Student: The target is the bacterial ribonuclease VapC: MYLVDTNVISEIRKQGRANKGVLGFFHAATRDDIDLYLSVVTVGELRRGVELIRHRGDEPQATRLEKWLNTVLQEFGQNILPVDEEIGQVWGRLRVPQPEHALDKLIAATALIHDLTVVTRNVDDFAGTGARVLNPFQ

The starting design is an 87-residue minibinder: QRRSPRQRRLILFFLLLYPGFGGAAMSEDDFDEEIAALRELDEEDLDDLIEAISAFAEALMAGEDPDEAFRRLMRRLRRIVRRSRRR

Computed backbone of the complex, before any changes:
């Protein structure tokens, strides 16, 4: 079971060709009935991206991306994982001695508690956390 | 109406991997209609859609022009949706 990181979702949305590896990942997950999850942190990062576009004044694009985001979140449904005390405790442990990449370490803590594999472009940002990590990009 | 986990994953596939979904090229009405159509597919139609996606993935891995492979996928999707609506 997989915890999908912001950069996988954001990279796809950058108006270009679908990455072959990312396509293969989602195809295999669909074929094999593998559950996909999001952290609430990832939801926040996706919303921030919409609000940046709105702030820059491109209201038509912000509205379209907002509708897309709301639909994506509806389809994830109860597979959007909150941060609770247990995850918060692990998150604190992961930021010592190295405090950087705090949001990635919160995602790692979520993955550790729920026994998920993190799907991300930035494997190095998860190094030393003990989380399983998959880079689907080719 | 209740959606299967498989149907939800297929909708997520298109939402996440279709470059024009939710982009400037798709109107809000077209987006809503496409999502509604995907939500109404039955298990047989979902099987056909998985086969279409498999063929698309294989074409890309074989080095086919991505734009051509994608146009073929979208033609198959539209046939599946049209058939579904006639029922």

Where do they meet?

Tutor: On a mostly helical face of VapC. The binder's first helix covers a hydrophobic patch that includes target Ile12, Leu23, Phe26, Val72 and Phe76, bordered by acidic Asp33, Asp35 and Glu75. Its second helix reaches target Lys67 and Glu75, and its third meets Lys20 and His27. All structures and binding outcomes here are computed, not measured.

Student: What happens in the first round, with binder Leu15 to Phe?

Tutor: Predicted binding is reduced. Leu15, in the first helix, rests against target Thr71 and Val72 and makes a backbone hydrogen bond to Trp68. The variant has no reliable placement, so it is only an inference that the ring is too bulky.

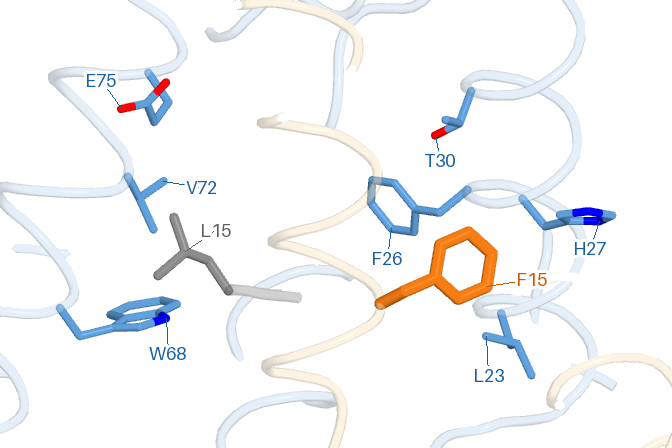
Leu15 to Phe, overlaid on the earlier pose near target Trp68 and Val72, with the old side chain gray, the new one orange and target residues blue. The close-ups each come from a single predicted structure, whose polar contacts are dashed; a bond that most other predictions lack is treated as absent in the text.

Student: And Leu10 to Phe, in the same helix?

Tutor: The predicted effect is negative. Leu10 touches target Thr30, while the Phe variant cannot be positioned with confidence. A rigid aromatic group may fit poorly there.

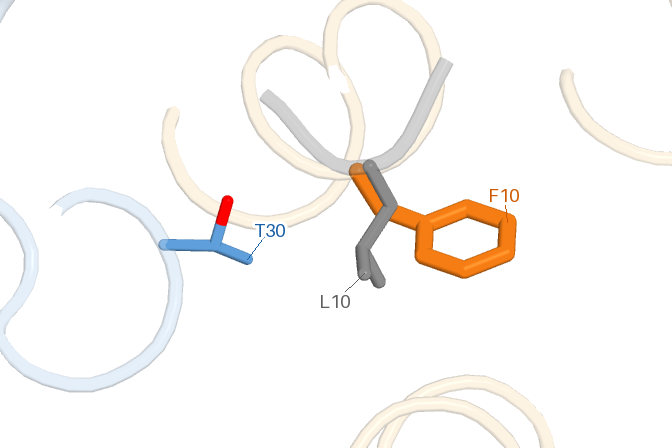
Leu10 to Phe beside target Thr30.

Student: What about Ile80 to Leu, in the fourth helix?

Tutor: Predicted binding is unchanged. Neither side chain keeps a contact with VapC. Elsewhere, binder Leu15 gains target Glu75 and binder Ile53 loses His27, with no apparent net effect. The starting design remains the parent sequence, the best so far, on which each mutation is made.

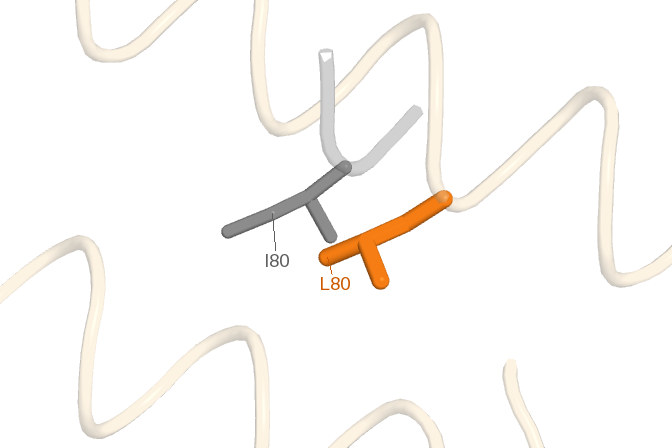
Ile80 to Leu, with no target residue near enough to draw.

Student: How does Met26 to Gly fare?

Tutor: The predicted effect is neutral. This binder loop position has no lasting contact in either form, and the loss of packing between binder Leu16 and target Val72 seems tolerated.

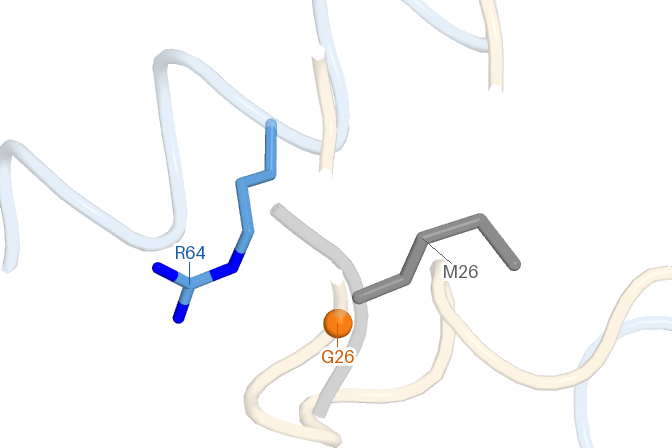
Met26 to Gly, shown with target Arg64.

Student: What if Glu28 to Asp comes together with Ser54 to Tyr?

Tutor: That pair reduces predicted binding. Glu28, in the second helix, only grazes target Arg64, while Ser54, in the third, hydrogen bonds to target His27. The variant's pose is uncertain. Replacing a small hydrogen-bonding group with a large ring is a plausible cause, but the two mutations are not separated.

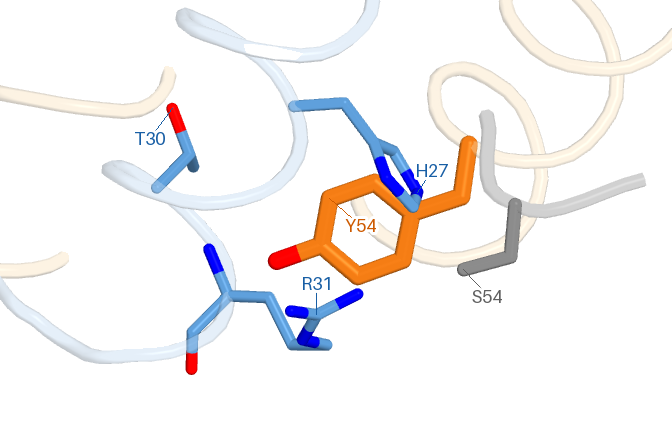
Ser54 to Tyr near target His27, Thr30 and Arg31.

Student: Back in the first helix, what does Leu17 to Lys do?

Tutor: It has a negative predicted effect. Leu17 lies against target Leu23, and no dependable complex emerges with Lys. A charged amine is probably costly to bury beside that nonpolar side chain.

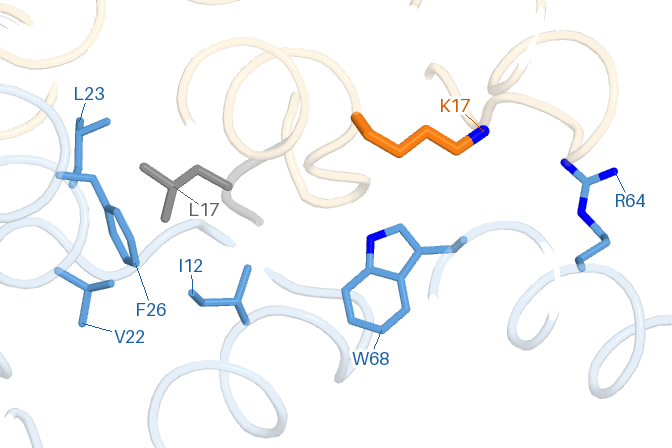
Leu17 to Lys, overlaid on the earlier pose near target Ile12, Leu23 and Phe26.

Student: And Arg8 to Ile with Arg9 to Lys?

Tutor: Together they reduce predicted binding. In the first helix, Arg8 brushes target Glu75 and Phe76, and Arg9 forms salt bridges with Asp33 and Asp35. The new contacts cannot be read reliably. Either removing a positive charge or shortening its reach could matter beside these acids.

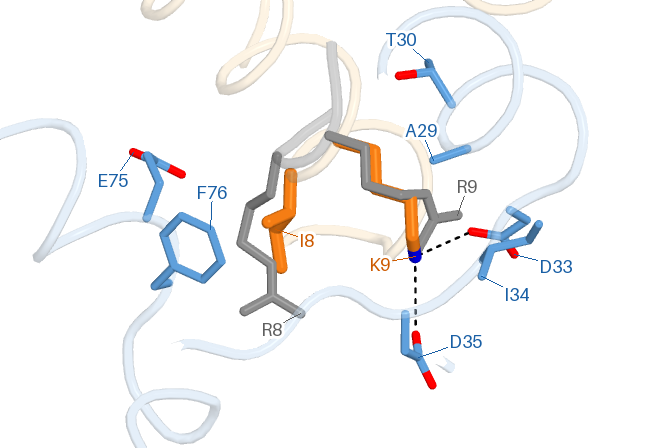
Arg8 to Ile and Arg9 to Lys, with target Asp33, Asp35, Glu75 and Phe76.

Student: What comes of reversing a charge, with Glu28 to Lys?

Tutor: Predicted binding stays about the same. A glancing contact with target Arg64 gives way to one with Lys67. The side chain may be too peripheral for its charge to count.

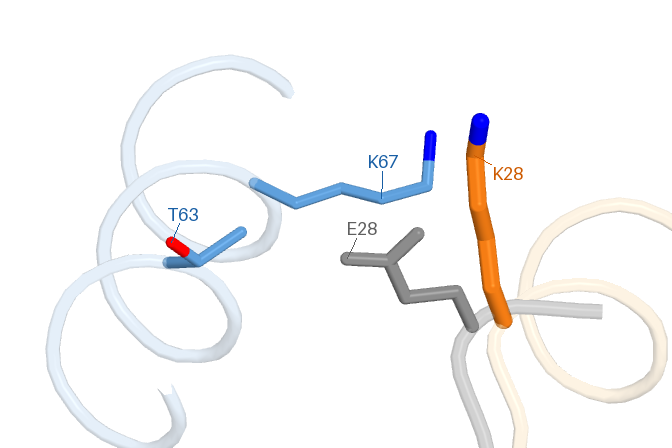
Glu28 to Lys near target Thr63 and Lys67.

Student: How about Ile53 to Leu, in the third helix?

Tutor: Predicted binding is greatly improved, and this becomes the parent sequence. Ile53 leans on target His27, yet Leu53 has no steady partner on VapC. Instead, binder Ser54 and Glu58 now pack against His27, and binder Phe13 reaches Thr30. Meanwhile binder Leu10, Leu16 and Leu17 lose target Thr30, Val72 and Leu23, respectively. Leucine favors helices more than the beta-branched isoleucine does and may let the binder settle differently, but the contacts alone do not explain so large a gain.

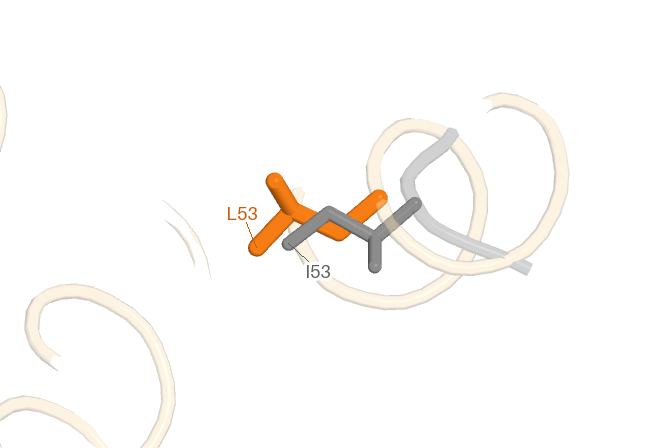
Ile53 to Leu, with the old binder overlaid on the new pose and no target residue close enough to draw.

Student: What does Ile11 to Tyr do on that background?

Tutor: The predicted effect is strongly negative. Both residues pack from the first helix against target Glu75. Binder Arg8 gains a salt bridge and a hydrogen bond there, and Leu10 regains target Thr30. In the second helix, however, Glu28 and Phe31 lose target Lys67, and Phe31 also loses Thr71. The larger ring may push that helix away.

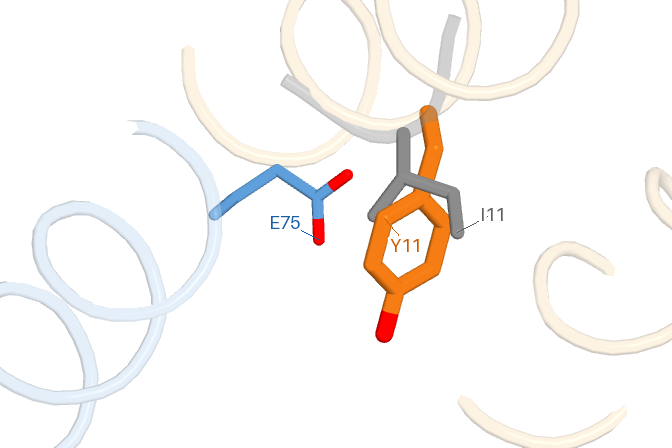
Ile11 to Tyr beside target Glu75.

Student: And Leu16 to Tyr?

Tutor: Predicted binding is sharply reduced. Leu16 sits against target Ile12 and Phe26 in the hydrophobic patch, and the Tyr variant finds no convincing fit. That spot probably lacks room for the ring or a partner for its hydroxyl.

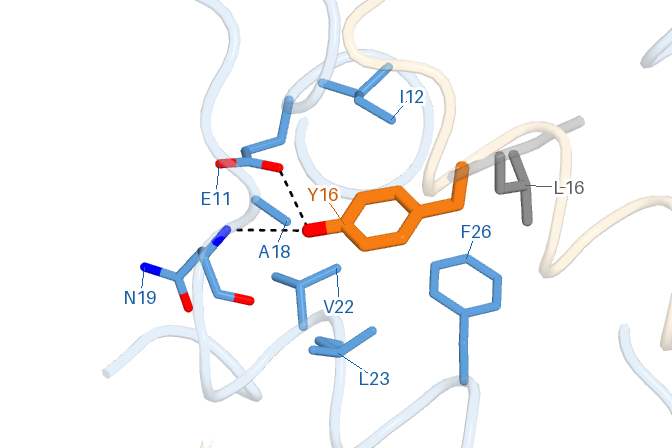
Leu16 to Tyr among target Ile12, Val22, Leu23 and Phe26.

Student: What happens with Arg9 to Lys alone?

Tutor: It leaves predicted binding unchanged. Lys keeps the salt bridges to target Asp33 and Asp35, adding a hydrogen bond to the Asp33 backbone and packing against Asp35. Either cation seems to serve. This points to Arg8 to Ile as the trouble in the earlier pair, although the parent sequence now differs.

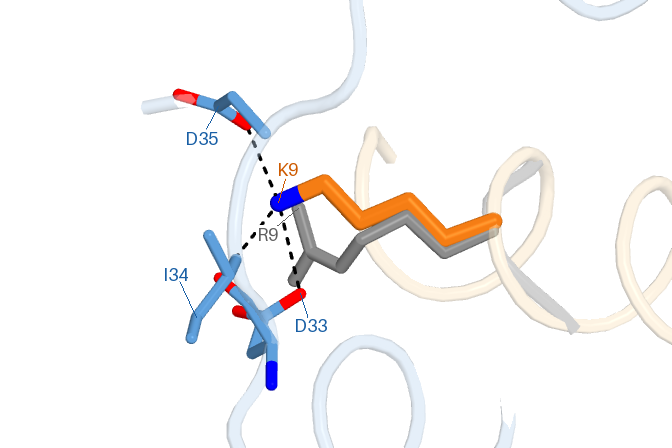
Arg9 to Lys with target Asp33, Ile34 and Asp35.

Student: What about Leu12 to Glu, also in the first helix?

Tutor: This round has a large negative predicted effect. Leu12 nestles against target Glu75 and Phe76, whereas the variant has no trustworthy pose. A carboxylate would likely give up hydrophobic packing and repel Glu75.

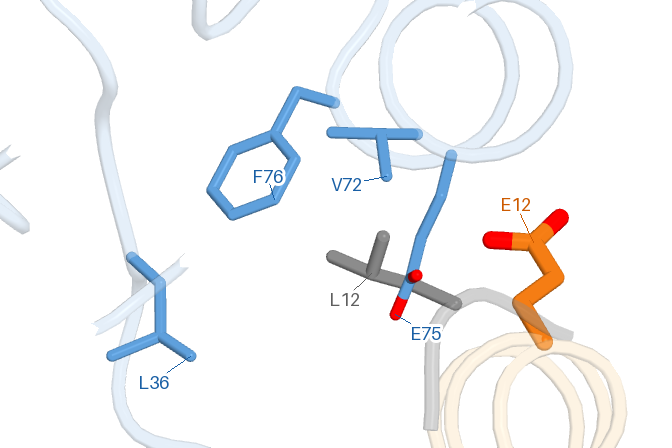
Leu12 to Glu near target Val72, Glu75 and Phe76.

Student: How do Phe13 to Val and Met61 to Leu fare together?

Tutor: There is no real change in predicted binding. In the first helix, Val13 keeps target Thr30 but loses the ring's contacts with Phe26 and His27. In the third, Leu61 keeps target Leu23 and adds Lys20. Among other shifts, binder Arg9 trades its Asp35 salt bridge for hydrogen bonds to the target backbone, and Leu16 loses target Ile12. Gains and losses may cancel, and neither mutation is kept.

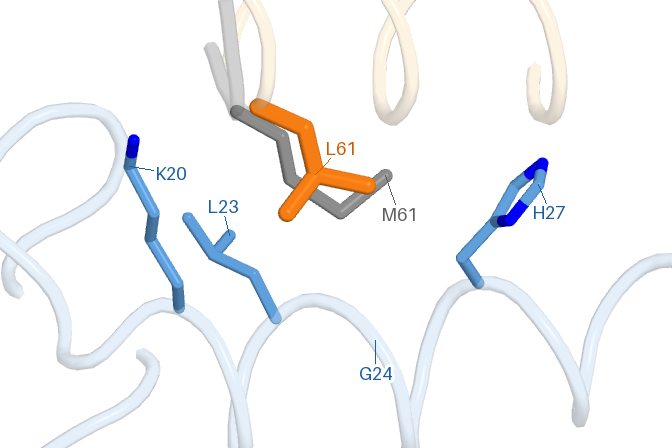
Met61 to Leu near target Lys20, Leu23 and His27.

Student: And Leu15 to Ala with Gly63 to Asp?

Tutor: The predicted effect is positive, so both enter the parent sequence. Ala15 gives up packing against target Thr71, Val72 and Glu75 but retains the backbone hydrogen bond to Trp68. Binder Leu12 and Leu16 now reach Val72, and Phe31 exchanges target Lys67 for Trp68. In a loop where Gly63 has no steady contact, Asp63 forms a salt bridge with target Lys20. Closer seating, the new charge pair or both could be responsible.

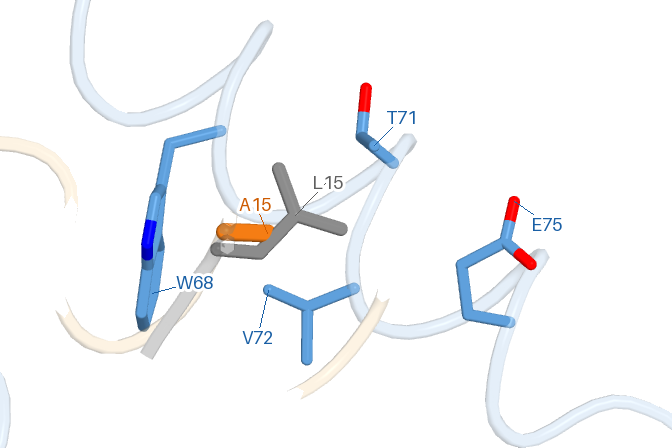
Leu15 to Ala beside target Trp68, Thr71, Val72 and Glu75.

Student: What does Ile50 to Met do in the third helix?

Tutor: It improves predicted binding and is carried forward. Ile50 scarcely reaches target Thr30 and Arg31, while Met packs against both. Its longer, flexible side chain presumably spans the gap.

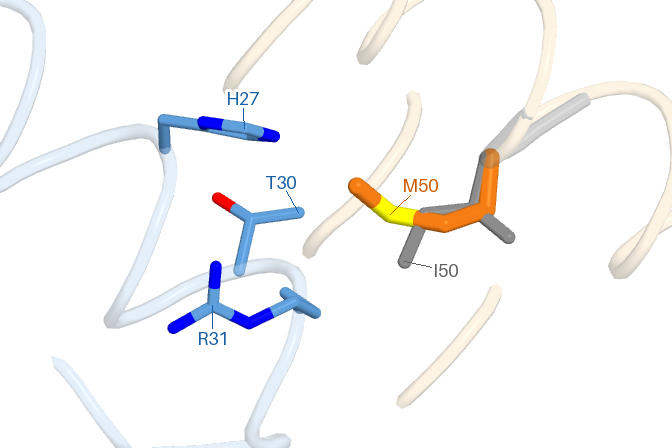
Ile50 to Met near target His27, Thr30 and Arg31.

Student: And Arg3 to Ala, in the binder's opening loop?

Tutor: Predicted binding holds level. The salt bridge to target Glu75 disappears, and Ala makes no stable contact. A charge pair from a flexible end may be worth little.

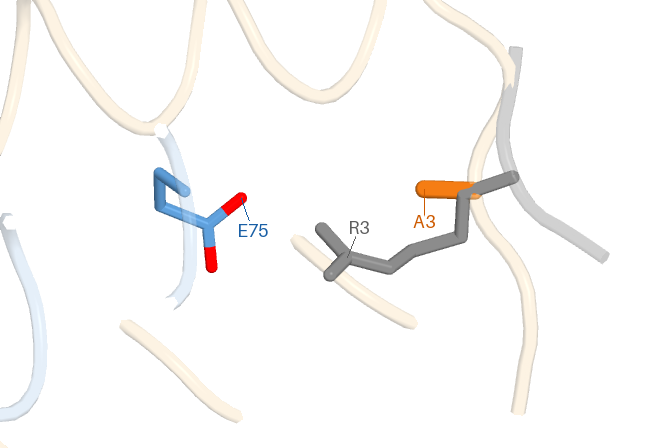
Arg3 to Ala with target Glu75.

Student: What follows from Phe13 to Leu plus Ser54 to Asn?

Tutor: Predicted binding is greatly reduced. Leu13 keeps target Phe26 and Thr30 but loses His27. Asn54 still touches His27 without the hydrogen bond, and binder Met50 loses Thr30. A looser hold on His27 may be the cause, though neither mutation can be blamed alone.

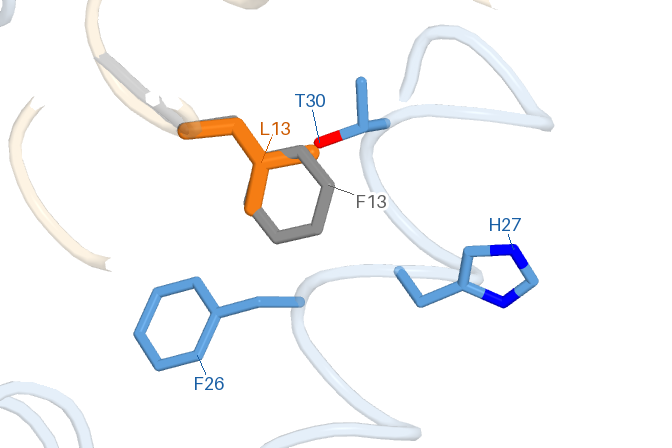
Phe13 to Leu beside target Phe26, His27 and Thr30.

Student: How about Ile11 to Val?

Tutor: Its predicted effect is neutral, and the parent sequence stays. Val packs against target Glu75 as Ile does, so a compact branched side chain appears sufficient.

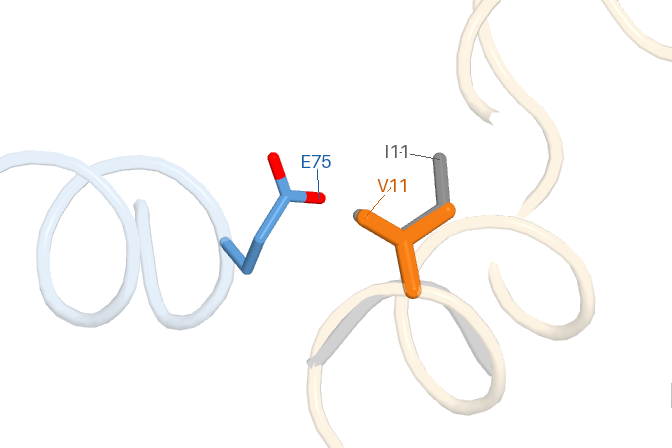
Ile11 to Val beside target Glu75.

Student: Which design ranks highest overall?

Tutor: The one carrying Leu15 to Ala, Ile50 to Met, Ile53 to Leu and Gly63 to Asp. Its interface is confidently modelled, and its predicted binding is greatly improved over the start. Its sequence is: QRRSPRQRRLILFFALLYPGFGGAAMSEDDFDEEIAALRELDEEDLDDLMEALSAFAEALMADEDPDEAFRRLMRRLRRIVRRSRRR

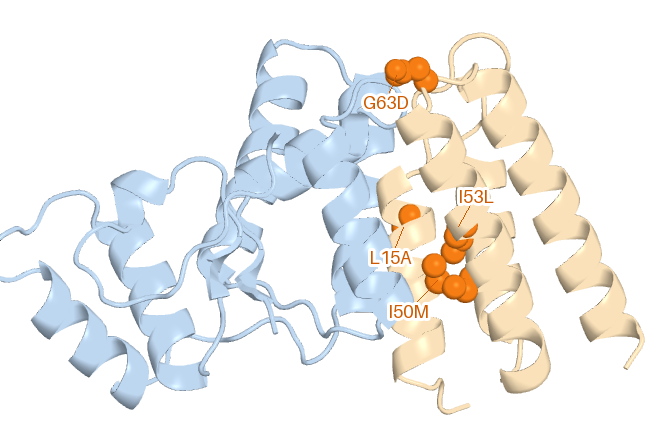
The final complex, with the target pale blue, the binder pale orange and side chains that differ from the start as orange spheres.

Student: So what does this target want from a binder?

Tutor: The predictions favor a first helix with aliphatic side chains on the hydrophobic patch: binder Leu12 against target Val72 and Phe76, Leu16 against Ile12, Phe26 and Val72, and Leu17 against Ile12. Binder position 11 suits Ile or Val, and position 9 suits Arg or Lys facing target Asp33 and Asp35. Arg8 is probably worth keeping.

In the third helix they favor Leu53, despite its lack of direct contact, and Met50 reaching target Thr30 and Arg31. Binder Phe13 and a small, hydrogen-bonding Ser54 hold target His27, although Val13 is tolerated alongside Leu61. Small Ala15 and acidic Asp63, which faces target Lys20, are favored as a pair.

The predictions disfavor the aromatic replacements tried at binder positions 10, 11, 15 and 16, the charges tried at 12 and 17, and possibly larger residues at 54. They are largely indifferent to the single mutations at 3, 26, 28 and 80.